User: The target is the FAD assembly factor SdhE from Hyphomicrobiales: MNMRDCNVTTPADRDSTPADESRRRKLGFRCWHRGTREMDLLLGRFADANLAAMSDAEVAELERLVEAPDPELFGWIAGTRPVPANYDTPMLAAIRDFHRRHPVSGAI

The starting binder is an antibody Fv: VH: QVQLQQSGAELVRPGASVTLSCKASGYTPLVPEIHWVKQTPVHGLEWIGTIAPEHGFTAYNQKFKGKAILTAGKSSSTAYMELRSLTSEDSAVYYCTGGLEGFGYWGQGTLVTVSA VL: DVVMTQTPLSLPVSLGDQASISCRSSQSVQDGFGITWLHWYLQKPGQSPNLLIYKASNRYSGVPDRFSGSGSGTDFTLKISRVEAEDLGVYFCSQDRFRPPTFGGGTKLEIK

Co-folded model of the target and the binder:
């Protein structure tokens, strides 16, 4: 357990409302429906693995991040474009780390 | 191996609706998405849409929006496609299919014949 | 939508011949990682389509090595080095980089 997880809750212990569940479902939908295969896989697979366990602050950060244009977001995650300071966030780092461990092309 | 088993042939009248089913079984029924494809001699193979059974989320080819409705039963590993307001243009073989890198798993197809 | 154009529409061959089928996409199906989302399917008479080649050049499980795929960007070729009777049917190319995924019109491989 790291310092980030000192007060970790499990999915079963999370307080959720119908509005919170609807918000997360909408975000998962947006992650899977980018319109290109590579972006669907990059964001959708990340959302499937992580979205249920995110805090509300992390959900808000992901919601903001997916508003960025896909060519920019792709470049930031793939490492072909520098990350602007306003997007240099723990959420982007988590997506980049997830992609490094689980590349869109499959095994490394 | 994932196996997809589709429901049997349908003979229906214009204006009716029909619901087709696609049941996943085998190695693991956890298929990320189940896709539906229409085949006719005139238009060949056309992608209708997809459903992610675990999430219930759908995406549609705009051409089939309002014609096809995709649903899923999570506990049964079954996907459904309803075809509404049938016309002779809807007569076709319909496949369910899946796979991450190309469609590696196909159902056997369901023939729908719309006849007065 | 990405239009997939196959040629020829019909390809009569003798058994043992080499066969070559062309597919052209209306825009590049290669993504920013260099992955080409172009696939080939064979539909034998009375059967569903079966995946033959994925990502332009990879043979699917159980596909004989007489099948090979090549090409990049917008121009792709499927070759069969020595046609056998079990190879007869309709071949389709397809792209799934862009939604909706789209298919070529098909090429019927048949005996002269």
């Amino acid at each position: 357990m790291n310092m980030r997880d000192c007060n970790v809750t499990t999915p079963a212990d999370r307080d959720s409302t119908p509005a919170d569940e609807s918000r997360r479902r909408k975000l998962g939908f947006r992650c899977w429906h980018r319109g290109t295969r590579e972006m669907d896989l990059l964001l959708g697979r990340f959302a499937d693995a992580n979205l249920a366990a995110m805090s509300d602050a992390e959900v808000a950060e992901l919601e903001r991040l997916v508003e960025a244009p896909d060519p920019e977001l792709f470049g930031w995650i793939a490492g072909t474009r520098p990350v602007p300071a306003n997007y240099d966030t723990p959420m982007l780092a988590a997506i980049r780390d997830f992609h490094r461990r689980h590349p869109v092309s499959g095994a490394i | 191996q994932v196996q997809l088993q589709q429901s049997g042939a349908e003979l229906v009248r214009p204006g009716a609706s029909v619901t087709l089913s696609c049941k996943a079984s085998g190695y693991t029924p956890l298929v990320p998405e189940i896709h539906w494809v229409k085949q006719t001699p005139v238009h060949g193979l056309e992608w209708i849409g997809t459903i992610a059974p675990e999430h219930g989320f759908t995406a549609y080819n705009q051409k089939f929006k309002g014609k096809a409705i995709l649903t899923a039963g999570k506990s049964s590993s079954t996907a459904y496609m309803e075809l509404r307001s049938l016309t002779s243009e809807d007569s076709a073989v319909y496949y369910c299919t899946g796979g991450l890198e190309g469609f590696g798993y196909w159902g056997q197809g369901t023939l729908v014949t719309v006849s007065a | 939508d990405v239009v997939m154009t196959q040629t020829p529409l019909s390809l009569p061959v003798s058994l043992g011949d080499q066969a070559s089928i062309s597919c052209r996409s209306s825009q590049s199906v290669q993504d920013g990682f260099g992955i080409t989302w172009l696939h080939w399917y064979l539909q034998k008479p009375g059967q569903s389509p079966n995946l033959l080649i994925y990502k332009a050049s990879n043979r699917y499980s159980g596909v004989p090595d007489r099948f090979s795929g090549s090409g990049s960007g917008t121009d792709f070729t499927l070759k069969i080095s020595r046609v056998e009777a079990e190879d007869l049917g309709v071949y389709f190319c397809s792209q799934d980089r862009f939604r909706p995924p789209t298919f070529g019109g098909g090429t019927k491989l048949e005996i002269k």

Which site does it face?

Reply: It faces the target helix bearing R25 and F29, the loop from H33 to T36, and helical residues including R37, E38 and F74. HC and LC mark the binder's heavy and light chains, each numbered sequentially. All structures and shifts in binding here are computed predictions, unconfirmed by measurement.

User: What does HC T58S/L100I do?

Reply: It is computed to be neutral, so the starting design remains the incumbent. The pose shifts, but HC I100 keeps the backbone hydrogen bond to target R37, and HC position 58 still only grazes the target.

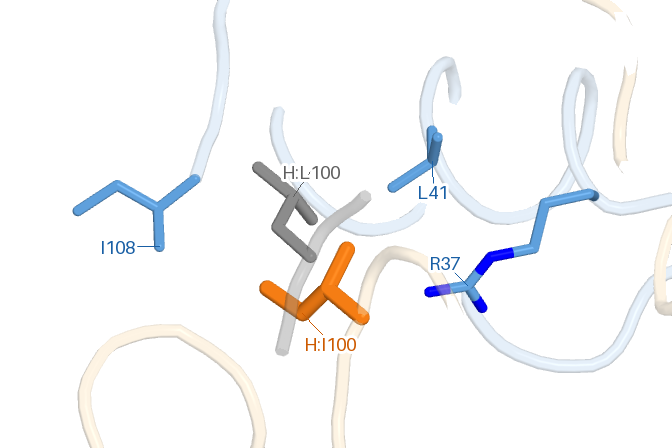
HC L100I is shown with the old side chain gray, the new one orange, and target R37, L41 and I108 blue. Only one of the repeated predictions is pictured each time, with dashes for its possible hydrogen bonds; only those that persist from model to model count as bonds in the text.

User: And LC D31Y?

Reply: That is computed to be strongly unfavorable. LC D31 rests against target E38 despite their like charges, yet tyrosine leaves no reliable pose. Its ring may be too bulky here.

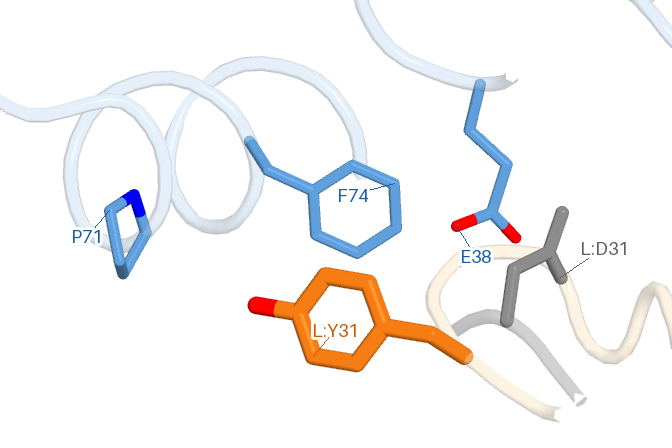
LC D31Y appears with target E38, P71 and F74.

User: How about HC F57K with LC W37E?

Reply: This mutant is computed to be highly unfavorable. HC F57 lies against target R25, G28 and F29, and LC W37 against target R37 and L41. With both rings replaced by charges, no dependable pose emerges. Lost packing is plausible, though neither change is isolated.

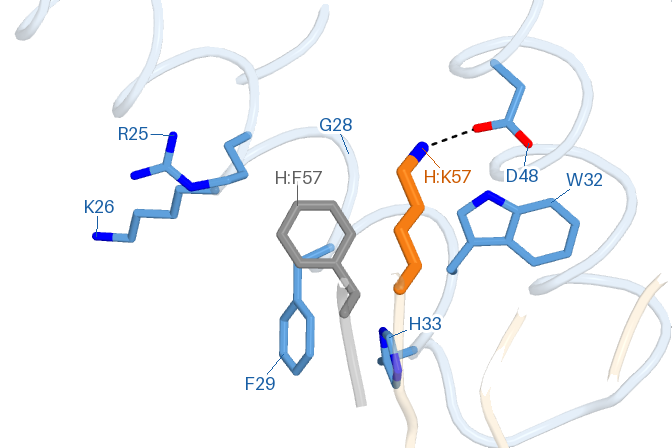
HC F57K is drawn with target residues including R25, G28 and F29.

User: What about HC L100R with LC R99K?

Reply: The pair is computed to be favorable and becomes the incumbent. HC R100 keeps the backbone bond to target R37. LC K99 keeps the backbone bond to target G35 and salt bridge to D40, but loses W32 and H33. As the pose shifts, HC E33 hydrogen-bonds to target H33, HC A52 meets target F29, and LC I35 leaves target V104 and S105. Neither change can take sole credit.

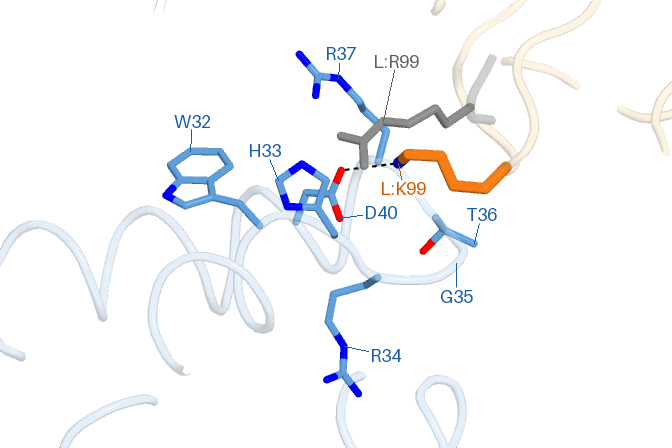
LC R99K is shown beside target W32 through R37 and D40.

User: And HC R100L with LC G34N?

Reply: It is computed to be neutral, and the incumbent stays. HC L100 retains the backbone bond to target R37 and adds packing there, while LC N34 loses a faint contact with target I108. Arginine therefore seems dispensable at HC 100.

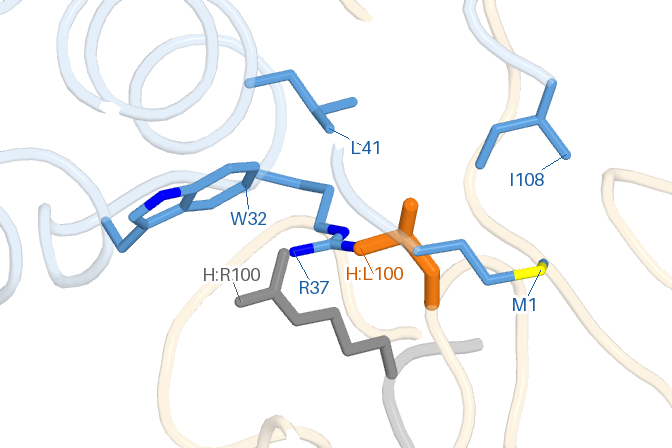
HC R100L appears with target residues including R37, L41 and I108.

User: What happens with HC E33L plus LC F33L?

Reply: The result is computed to be strongly unfavorable, with no trustworthy pose. Leucine cannot reproduce the hydrogen bond from HC E33 to target H33. It may also fit less well where LC F33 nestles among target E38, L41, L42, F74, H99 and V104.

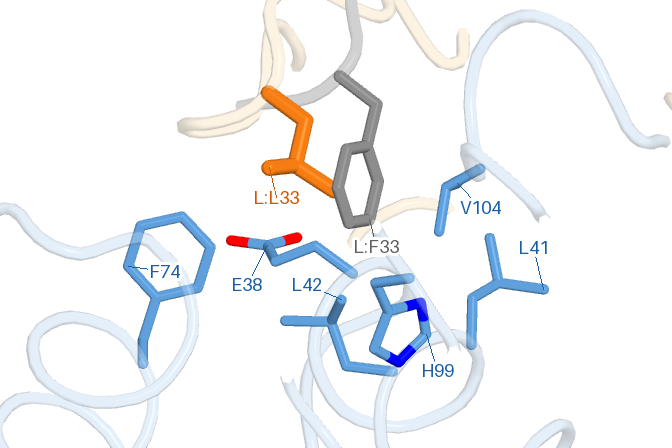
LC F33L is drawn among target E38, L41, L42, F74, H99 and V104.

User: And LC F33G alone?

Reply: That change is computed to be unfavorable. The pose moves, and glycine merely brushes target S105. The ring's coverage of that largely hydrophobic patch appears to matter.

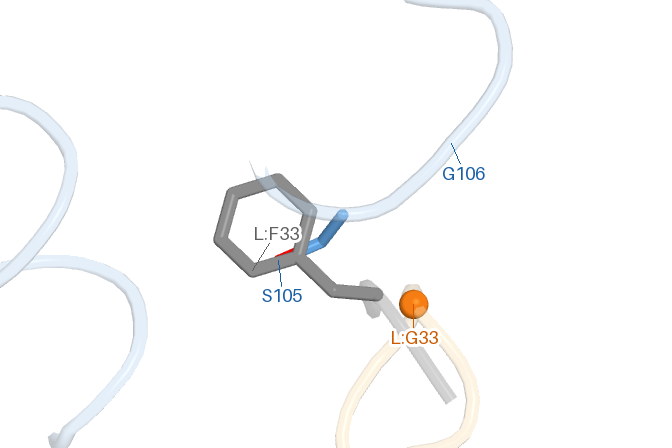
LC F33G is shown near target S105 and G106, with the old binder overlaid on the new pose.

User: What about HC E33V?

Reply: It is computed to be very unfavorable. Valine's side chain cannot hydrogen-bond to target H33, and the binder has no reliable placement. Both mutants with a nonpolar residue here fare poorly, suggesting that the histidine needs a polar partner.

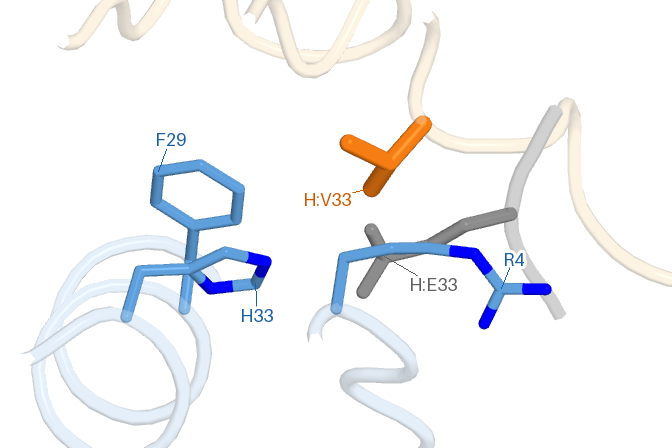
HC E33V appears with target R4, F29 and H33.

User: How does HC T58A fare?

Reply: Computed to be favorable, it joins the incumbent. Threonine and alanine both only skim target F29, so the contacts do not explain the gain.

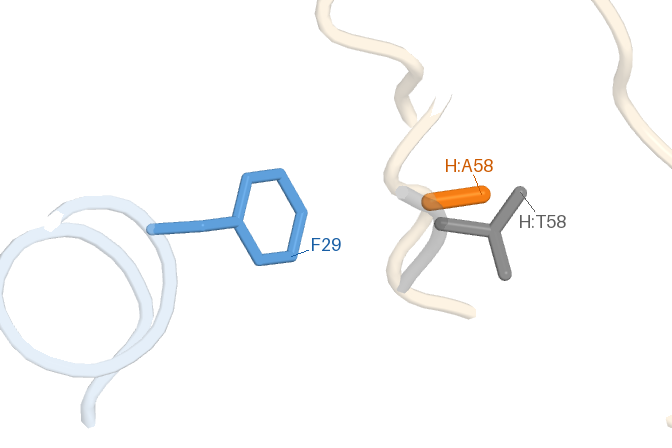
HC T58A is shown beside target F29.

User: And HC F57L?

Reply: This is computed to be neutral and is not kept. Leucine lies against target R25, K26 and F29 just as phenylalanine does, so hydrophobic bulk may suffice without an aromatic ring.

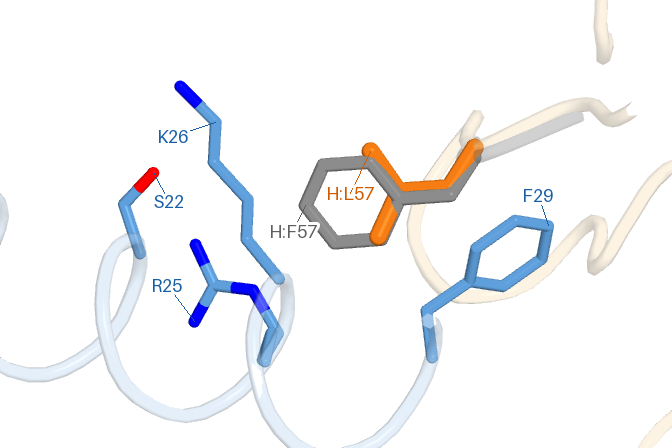
HC F57L is drawn with target S22, R25, K26 and F29.

User: What does HC H55R do?

Reply: Its effect is computed to be neutral, leaving the incumbent in place. Histidine leans on target R25, whereas arginine meets target G28 and F29 and forms a salt bridge with D48. The cost of desolvating those charges may offset their attraction.

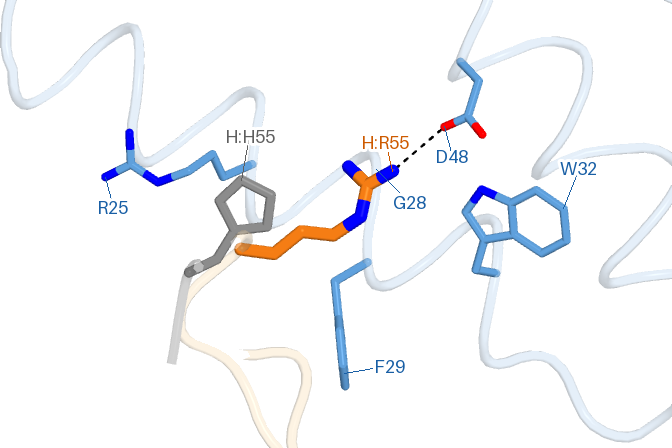
HC H55R appears with target R25, G28, F29, W32 and D48.

User: How about LC G32N/K99R?

Reply: The mutant is computed to be neutral and is set aside. LC N32 hydrogen-bonds to target E38 and packs against F74, which glycine only grazes. LC R99 keeps the bond to target G35 and bridges to D40, a link the incumbent's lysine now lacks. LC D96 also pairs with target R37. However, LC F33 loses target F74 and LC W37 loses target L41, perhaps cancelling the gains.

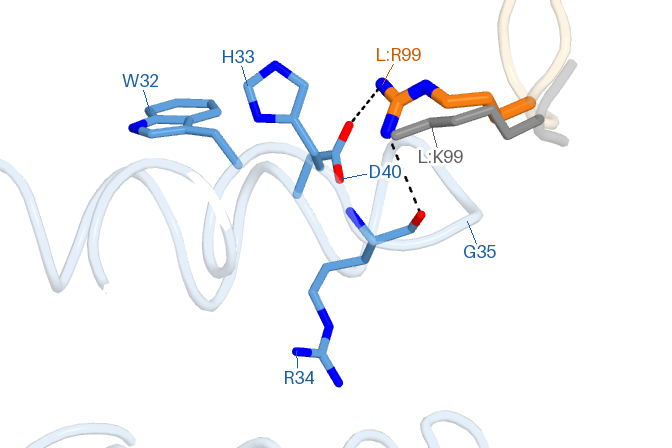
LC K99R is shown with target W32 through G35 and D40.

User: And LC R97Y?

Reply: That is computed to be strongly unfavorable. Tyrosine keeps the backbone bond to target R37 and packs along T36 to E38, but the salt bridge with target E38 becomes a hydrogen bond. LC G32 gains a backbone bond to that glutamate, while LC F33 loses target F74. Extra contact apparently cannot replace the positive charge.

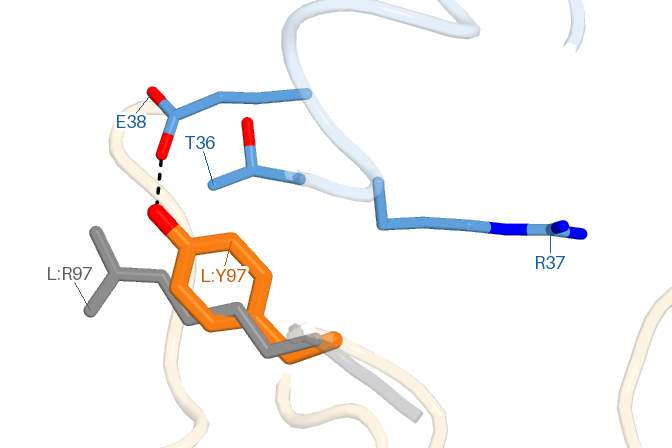
LC R97Y is drawn beside target T36, R37 and E38.

User: What about HC F57G with LC K99R?

Reply: Together they are computed to be unfavorable. HC G57 gives up target R25 and K26 and scarcely reaches F29, which also loses HC A59 but gains HC H55. LC R99 again bridges to target D40. Since that arginine also occurs in a neutral mutant, the missing ring is the likelier cause, though it is not isolated.

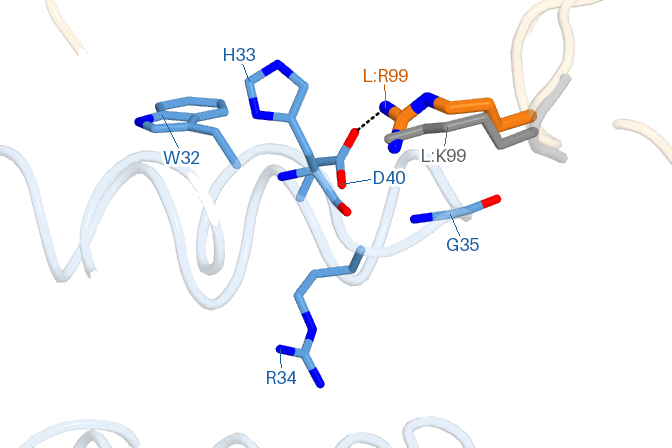
LC K99R appears near target W32, H33, R34, G35 and D40.

User: What does LC G32P do?

Reply: It is computed to be favorable, giving a new incumbent. Where glycine hardly reaches target F74, proline sits against both F74 and E38, and LC D96 gains a salt bridge with target R37. Proline may fill space while stiffening CDR-L1.

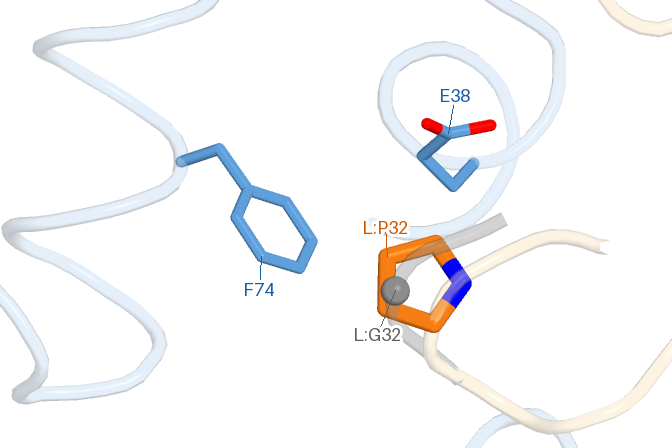
LC G32P is shown with target E38 and F74.

User: Which design is best overall?

Reply: The one carrying HC T58A/L100R and LC G32P/R99K, which is computed to be far more favorable than the start and has a confidently predicted interface: VH: QVQLQQSGAELVRPGASVTLSCKASGYTPLVPEIHWVKQTPVHGLEWIGTIAPEHGFAAYNQKFKGKAILTAGKSSSTAYMELRSLTSEDSAVYYCTGGREGFGYWGQGTLVTVSA VL: DVVMTQTPLSLPVSLGDQASISCRSSQSVQDPFGITWLHWYLQKPGQSPNLLIYKASNRYSGVPDRFSGSGSGTDFTLKISRVEAEDLGVYFCSQDRFKPPTFGGGTKLEIK

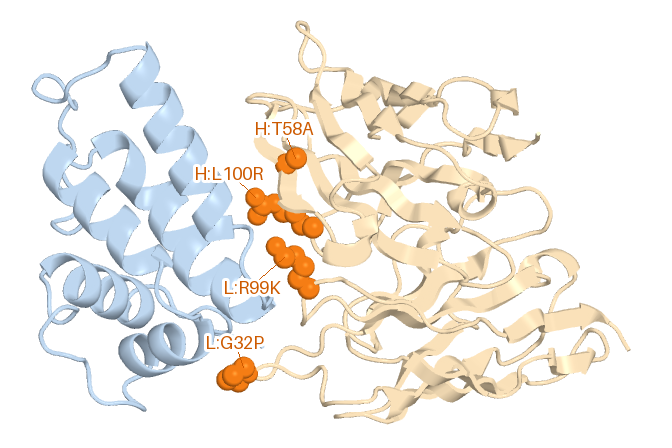
The whole final complex shows the target pale blue, the binder pale orange, and side chains that differ from the start as orange spheres.

User: What does this target want from a binder?

Reply: The predictions favor a positive charge at LC 97 facing target E38, a hydrogen-bonding glutamate at HC 33 facing target H33, and backbone bonds from LC 97, LC 99 and HC 100 to target G35 or R37. For packing, they favor phenylalanine at LC 33 against target L42, F74 and V104, proline at LC 32, and a sizeable hydrophobic residue at HC 57 over target F29. Alanine is preferred at HC 58, and LC W37 is probably worth keeping, though it is never changed alone.

They argue against tyrosine at LC 31 or 97, nonpolar residues at HC 33, and stripping the packing rings down to glycine. An added salt bridge does not by itself ensure better predicted binding.